# Fitting a nanobody to a MoaD/ThiS family protein

How can one binder suit a surface where greasy side chains lie among lysines and exposed loop backbone? Nonpolar groups gain from being covered, while polar groups need new partners for the water they lose. That is the problem posed by this site on a MoaD/ThiS family protein from Eubacteriales.

The target sequence is: MMIMVKVPASLSHLTGGKKTIACAGGNIAACLDSLETQFPGIKEKLCDEKGEAFGFINVFVNGENVRYLQGMDTPLREGDEVTIIPAIAGG

The starting nanobody is: QVQLVESGGGLVQAGGSLRLSCVVSGSVPSDYVVGWYRQAPGKQRELVAAIESDGDTFYVDSVKGRFTISKDNAKKTVYLQMNSLKPEDTADYFCNLGTLDDRPLSVWGQGTQVTVSS

Co-folded model of the target and the binder:
């Protein structure tokens, strides 16, 4: 199963300059683990030690924020696109 | 210091269009994301569209095909062109400039109100 993950420009130094990474996984959590396996250190920029995305990280599946789905358990299908957008909430 | 000022909000009938502007002043890092967010009464602020320093764009599904984010580097301005507006687009619209590099930065504007009447 191939999932395309778009990472923000501010993290591209961790991916060797790549913005779109092919990952595996049946849900968001597994997809982020696949990303971490390929680029060690990237998951700690995205998630806390419990595996939940930081409040300043938006994760989208095909343009829909996973906050309004099943969060890290949101299921993924072949060809889905995951987009990671940093935005710090509040002032 | 970085400051953001939004403008272009107003009252518009459903089906109409508005263009929001976010003017960025001050020293901006080379790698950044500017996002347009909206907050309807009683709801949390949510991302609508984003543009990165390299020009890559992102849109939430509810606005794809209707909204376009763009930037003009010479004017230090990020635009949100909103077409085919619906009453559910009614909200306060905010721009944010952010980065996660070695000096994390997050700056918000004061917002501009968009009201879409039927």
């Amino acid at each position: 199963m191939m999932i395309m993950v778009k990472v923000p420009a501010s993290l591209s130094h961790l991916t060797g300059g790549k913005k779109t990474i092919a990952c595996a996984g049946g849900n968001i959590a597994a997809c982020l683990d696949s990303l971490e396996t390929q680029f060690p250190g990237i998951k700690e920029k995205l998630c806390d030690e419990k595996g939940e995305a930081f409040g300043f990280i938006n994760v989208f599946v095909n343009g829909e924020n996973v906050r309004y789905l099943q969060g890290m358990d949101t299921p993924l299908r072949e060809g889905d696109e995951v987009t990671i957008i940093p935005a710090i909430a509040g002032g | 210091q970085v400051q953001l000022v939004e403008s272009g909000g107003g009252l518009v009938q459903a089906g109409g269009s508005l263009r929001l502007s976010c003017v960025v002043s001050g020293s901006v890092p080379s790698d950044y994301v500017v996002g347009w967010y909206r907050q309807a009464p009683g709801k949390q602020r949510e991302l609508v569209a984003a543009i990165e320093s390299d020009g890559d764009t992102f849109y939430v599904d509810s606005v794809k095909g209707r909204f376009t984010i763009s930037k003009d580097n010479a004017k230090k301005t990020v635009y949100l062109q909103m077409n085919s507006l619906k009453p559910e687009d009614t909200a306060d619209y905010f721009c944010n400039l952010g980065t996660l590099d070695d000096r994390p930065l997050s700056v918000w504007g004061q917002g501009t109100q968009v009201t879409v009447s039927s």

Every structure and change in binding described here is computed, not measured. Each mutant is made from, and compared with, the working design, meaning the best so far. Numbering runs sequentially along each chain, with no antibody scheme.

## 1. F58W and L100K

Is the effect of F58W with L100K on affinity enhancing, neutral or detrimental? Strongly detrimental, by prediction. In the binder's CDR2, F58 rests against target F60, G63, T83 and I85, while L100 in CDR3 covers target F56, I57 and P86. The mutant cannot be placed reliably. A larger ring may crowd one patch, or lysine may bury a charge in the other.

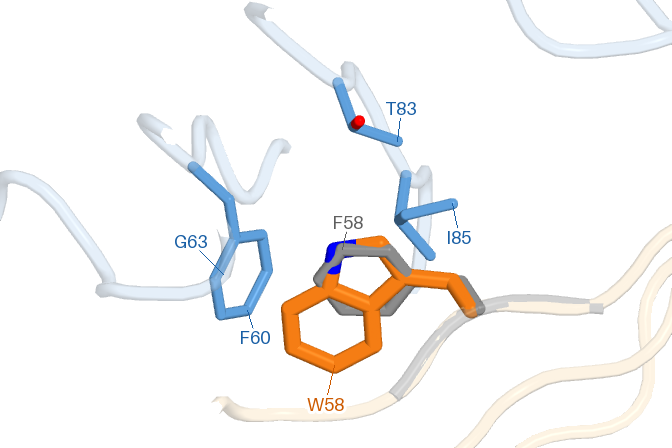
F58W laid onto the earlier design's pose, with the old side chain gray, the new one orange, and target F60, G63, T83 and I85 blue. The close-ups each come from a single predicted structure, whose polar contacts are dashed; the discussion ignores those that don't recur across predictions.

## 2. F58L and N96E

Would you estimate that F58L with N96E improves, impairs or maintains binding? Likely impairs, the prediction says, and the pose is uncertain. Leucine keeps position 58 nonpolar but gives up the broad aromatic face. N96 in CDR3 only grazes target A87 and I88, neither of which could balance a glutamate's charge. Either swap could be responsible.

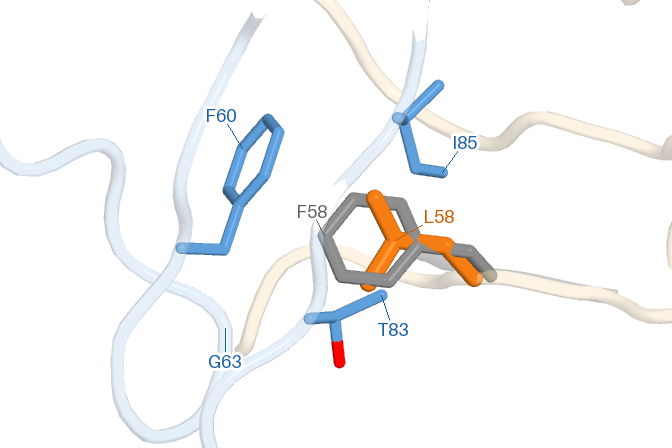
F58L beside target F60, G63, T83 and I85.

## 3. D31Y and T99L

After D31Y and T99L, does the nanobody bind more or less avidly? Apparently neither; predicted binding is about the same. In CDR1, D31 brushes target A9, whereas tyrosine settles against A9 and S10. Position 99 in CDR3 skims target S10 either way, and framework D61 stops nestling against target G63. Added contact need not mean added affinity, and the starting design stays.

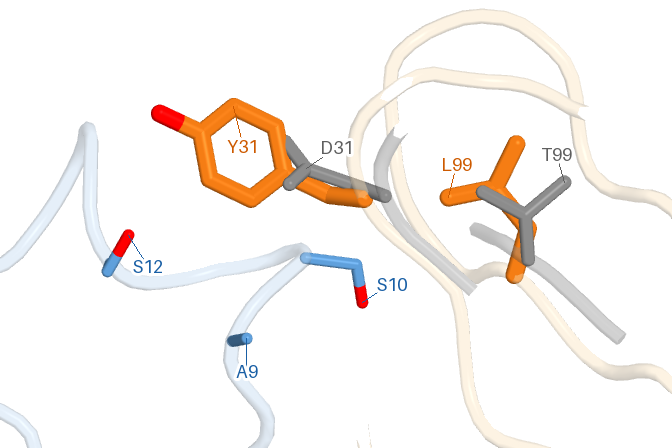
D31Y and T99L near target A9, S10 and S12.

## 4. F58R, L100F and D101E

Up, down or flat: where do F58R, L100F and D101E send binding? Down, as modelled. Arginine brings charge to the largely nonpolar patch beneath binder F58, and phenylalanine needs more room than L100. D101 in CDR3 has only glancing contact with target S10 and H13. With no dependable pose, the cause stays open.

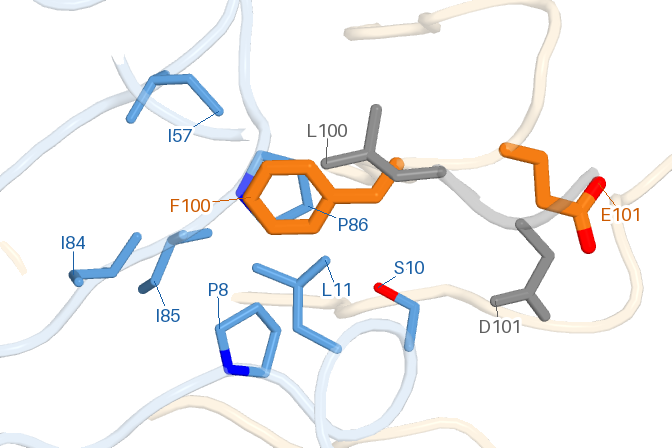
L100F and D101E with target residues including S10, L11, I57 and P86.

## 5. G98T, R103E and L105Y

Is binding better after G98T, R103E and L105Y, or not? Better, yes, in the prediction. None of these CDR3 positions had a lasting hold on the target. T98 now meets target P86 and A87, plausibly filling space that glycine left empty, while E103 and Y105 remain unengaged. The credit cannot be divided, and all three swaps enter the working design.

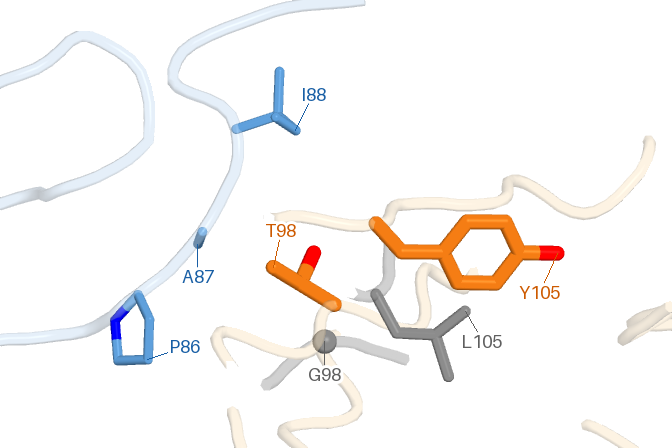
G98T and L105Y with target P86, A87 and I88.

## 6. E52Q, D56L and S106I

Would you class E52Q, D56L and S106I together as enhancing, neutral or detrimental? Highly detrimental to predicted affinity. In CDR2, E52 and D56 form salt bridges with target K19, and E52 also lies against target P8 and A9, hydrogen bonding to the A9 backbone. S106 in CDR3 contacts target I88. No trustworthy pose emerges, but removing negative charge beside a lysine is a plausible cost.

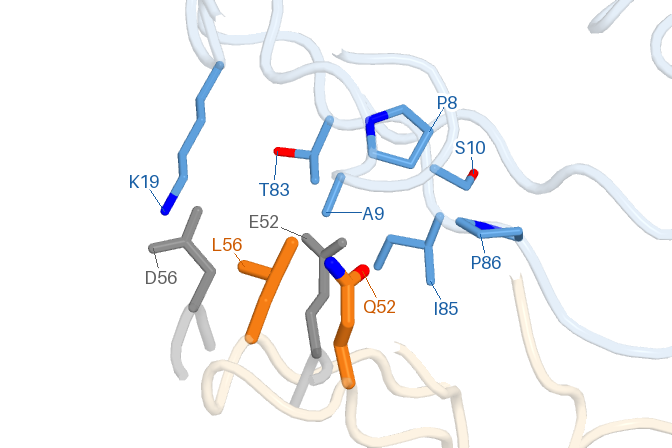
E52Q and D56L with target residues including P8, A9 and K19.

## 7. D56R, F58D and S106R

Are D56R, F58D and S106R likely to improve, impair or maintain binding? They are predicted to impair it severely. The mutant's placement is unresolved, though each swap looks mismatched. Arginine replaces an acid paired with target K19, aspartate replaces the ring covering target F60 and I85, and another arginine arrives beside the target's nonpolar I88.

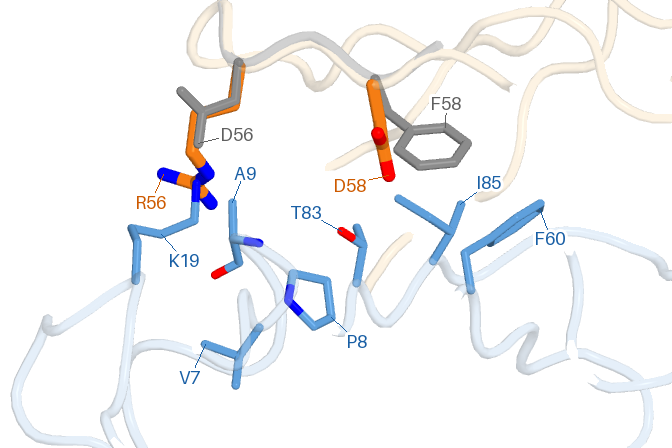
F58D and D56R laid onto the earlier design's pose, near target K19, F60, T83 and I85.

## 8. F58R and L100F

With F58R and L100F, is the target held more or less avidly? Far less avidly, the modelling suggests, and without a settled pose. Losing the ring against target F60 and I85 may hurt, as may extra bulk near target F56 and P86. Mutant 4 carried these swaps on a different working design, so its milder drop cannot be credited to D101E.

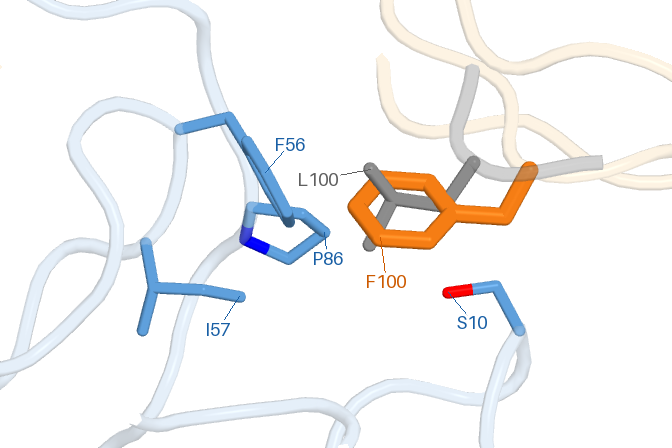
L100F beside target S10, F56, I57 and P86.

## 9. F58H, P104V and S106I

Does binding go up, down or stay flat with F58H, P104V and S106I? Sharply down, by computation. Histidine keeps a ring at position 58, but a smaller, more polar one. In CDR3, P104 leans on target F56, and valine would relax its backbone constraint, while isoleucine adds bulk beside target I88. These remain guesses, since the complex is poorly defined.

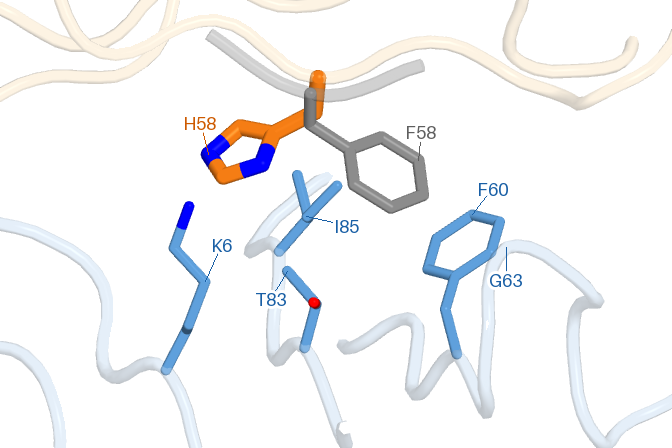
F58H with target K6, F60, G63, T83 and I85.

## 10. V34I and T99S

Do V34I and T99S make binding better, or not? Better, as predicted. Neither position 34 in CDR1 nor 99 in CDR3 consistently touches the target, before or after. Framework R45 gains contact with target G90, but the local contacts do not explain the improvement. Both swaps are carried forward.

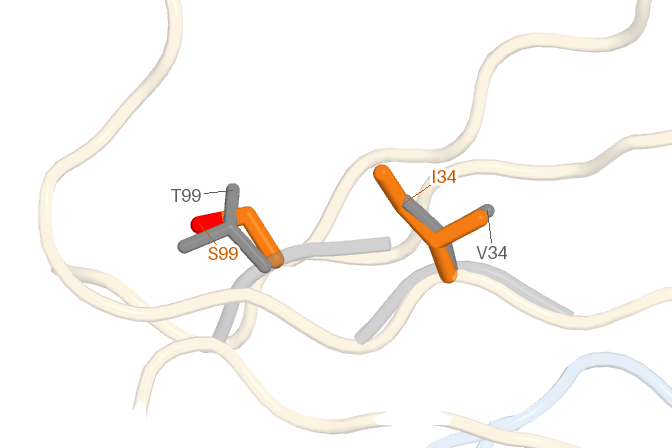
V34I and T99S, with no target residue near enough to draw.

## 11. T57D and F58R

Enhancing, neutral or detrimental: what are T57D and F58R for affinity? Very detrimental, according to the prediction, which finds no reliable pose. In CDR2, the T57 backbone hydrogen bonds to target K6. An aspartate near that lysine might seem attractive, but any benefit may be swamped by placing arginine over target F60 and I85.

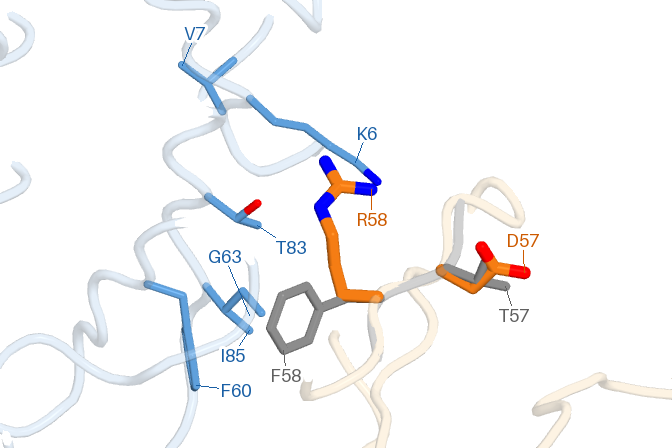
F58R and T57D laid onto the earlier design's pose, near target K6, F60, T83 and I85.

## 12. D31N, F58I and Y59W

What is your estimate for D31N, F58I and Y59W: binding improved, impaired or maintained? Greatly impaired, as computed. Binder D31 and Y59 only brush target S10 and G63, respectively, so suspicion falls on position 58. Branched isoleucine may not reproduce a flat ring's fit, although the pose is uncertain and the swap is not isolated.

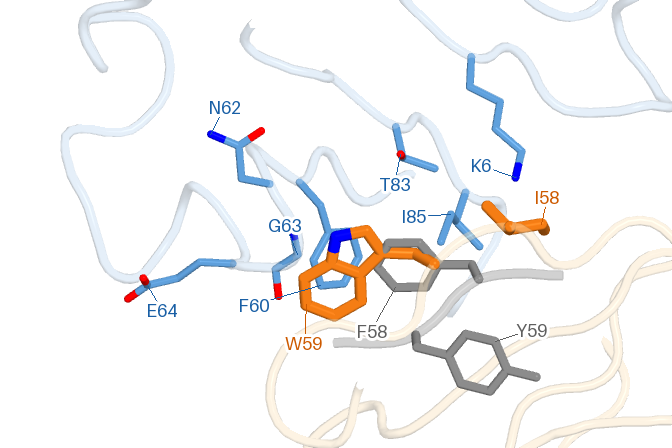
F58I and Y59W laid onto the earlier design's pose, near target F60, N62, G63 and I85.

## 13. V33L and E52S

After V33L and E52S, does the binder hold on more or less avidly? Much less avidly, it seems from the modelling. V33 in CDR1 sits against target P86, where leucine may be too long. Serine lacks the charge and reach with which E52 engages target K19 and the A9 backbone. No clear pose is available to separate these explanations.

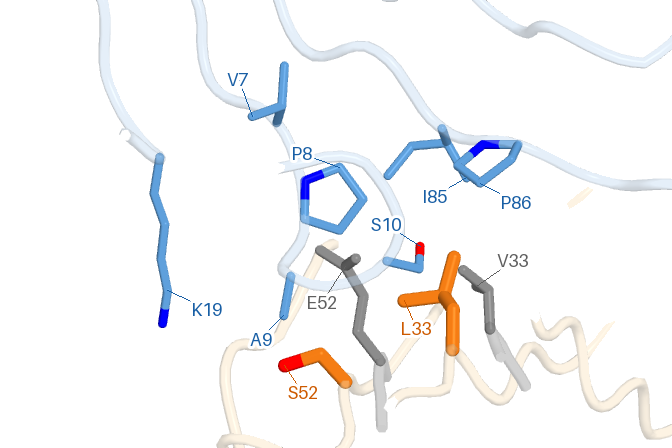
E52S and V33L with target residues including P8, A9, K19 and P86.

## 14. T98G and P104D

Up, down or flat: how does binding respond to T98G and P104D? Far down, in the prediction, with the binder's placement in doubt. Glycine removes the side chain that meets target P86. Aspartate replaces a proline resting on target F56, so CDR3 may lose both nonpolar contact and rigidity.

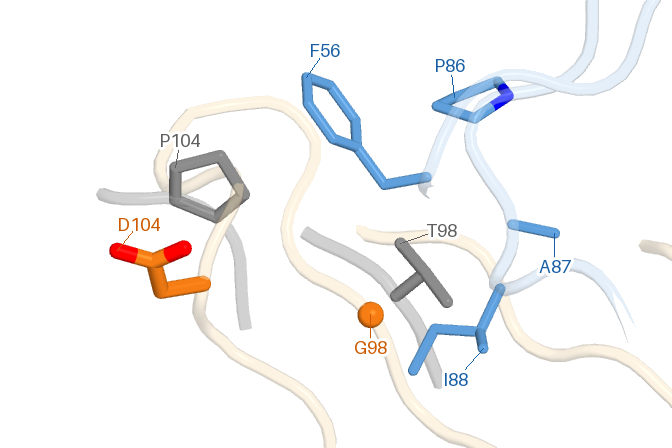
T98G and P104D with target F56, P86, A87 and I88.

## 15. I34V, T98G and P104G

Is binding better with I34V, T98G and P104G, or not? Not; it is predicted to be worse. Position 34 stays out of contact, G98 loses target P86, and G104 merely grazes target F56. Binder D61 also loses its backbone hydrogen bond to target G63. New contacts, from binder Y37 to target A87 and binder L100 to target L11 and I57, apparently cannot compensate. The glycines may leave the loop too flexible.

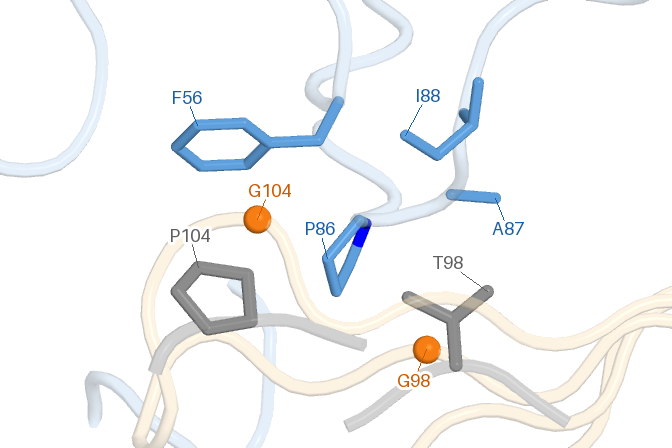
T98G and P104G with target F56, P86, A87 and I88.

## 16. V33Y, T57Q and S106I

How would you classify V33Y, T57Q and S106I: enhancing, neutral or detrimental? Detrimental to modelled affinity. Y33 keeps target P86 and reaches P8 and I85, I106 retains target I88, and framework Y37 and L47 pick up target A87 and I85, respectively. However, position 57 loses its backbone hydrogen bond to target K6, and E52 slips off target P8. The bulky tyrosine may gain its contacts at CDR2's expense.

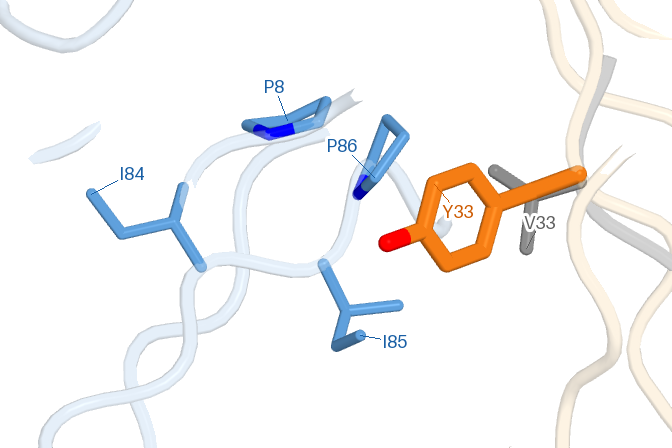
V33Y beside target P8, I84, I85 and P86.

## 17. L100P and D101Y

Do you expect L100P with D101Y to improve, impair or maintain binding? Likely improve, by prediction. Proline preserves leucine's contacts with target F56 and P86. Where D101 had no stable partner, tyrosine lies against target S10, L11, K45 and F56 and hydrogen bonds to the K45 backbone. That reach, or a stiffer loop, may outweigh the contacts that binder E52, T98 and P104 lose with target P8, P86 and F56, respectively. Both swaps are kept.

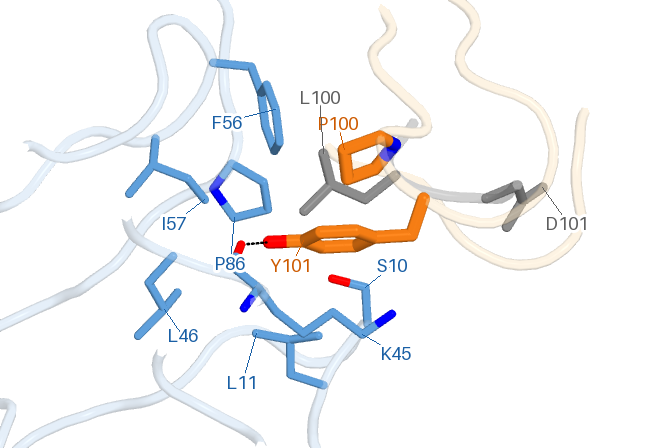
L100P and D101Y with target residues including S10, L11, K45, F56 and P86.

## 18. L97P and P104D

After L97P and P104D, does the nanobody bind more or less avidly? More avidly, the prediction suggests, and both swaps join the working design. Neither CDR3 position engages the target before or after, so the effect may come through loop shape. Binder L47, E52 and N96 gain target A87, I85 and I88, respectively, while binder D31, P100 and Y101 release target S10, F56 and L11. Unlike in mutant 14, P104D here has no contact with target F56 to sacrifice, and binder T98 is retained.

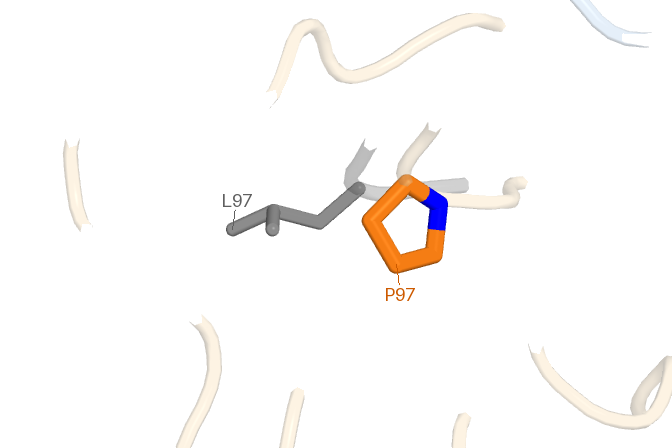
L97P, with no target residue near enough to draw.

## 19. D56E and D102F

Is binding up, down or flat after D56E and D102F? Down, as computed. Binder D56 forms salt bridges with target K6 and K19, whereas the longer glutamate simply rests against K19. Binder D54 loses its own bridge to that lysine, T57 its hydrogen bond to target K6, and Y105 its contact with target I88. Position 102 in CDR3 skims target F56 either way. The placement of a charge seems to matter, and neither swap is kept.

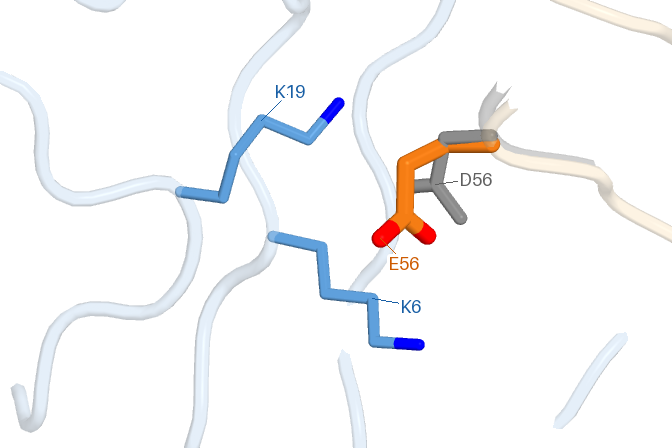
D56E beside target K6 and K19.

## What this target wants

The best design overall is mutant 18, with a confidently modelled interface and far better predicted binding than the start. It carries V34I, L97P, G98T, T99S, L100P, D101Y, R103E, P104D and L105Y.

Its sequence is: QVQLVESGGGLVQAGGSLRLSCVVSGSVPSDYVIGWYRQAPGKQRELVAAIESDGDTFYVDSVKGRFTISKDNAKKTVYLQMNSLKPEDTADYFCNPTSPYDEDYSVWGQGTQVTVSS

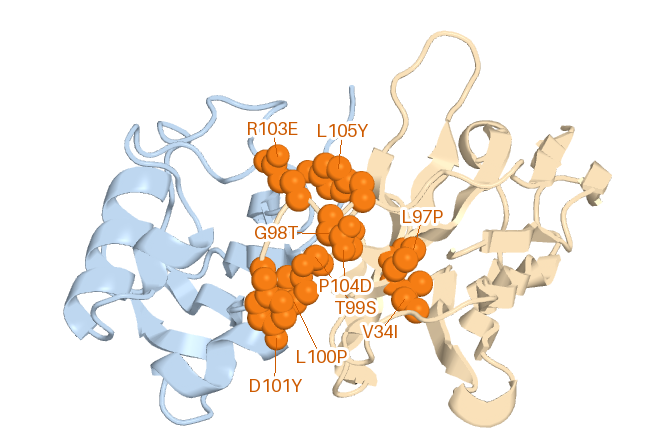
The whole final complex, with the target pale blue, the binder pale orange and side chains that differ from the start as orange spheres.

The predictions favor a nonpolar center covering target F60 and I85 through I88, supplied by binder V33, F58 and T98 with framework Y37, L47, V60 and W108. They favor keeping phenylalanine at 58, since every mutant replacing it fares worse, though always alongside other swaps. Compact side chains appear to suit positions 33 and 98 beside target P86.

Around that center, they favor well-placed polar partners. Binder E52, D54 and D56 pair with target K19, D56 also reaches target K6, and the backbones of binder T57 and D61 bond to target K6 and G63. In the final CDR3, P100 meets target S10 and P86, Y101 rests on target S10, and E103 and Y105 hydrogen bond to the target backbone around G55, although neither made contact when introduced.

The changes to avoid, as far as these combined swaps can show, are charge on the nonpolar patch, removing or lengthening the CDR2 acids, extra bulk at 33 and glycine at 98. What the predictions favor is a close nonpolar fit, acids facing the lysines, and a CDR3 shaped to follow the target's loops.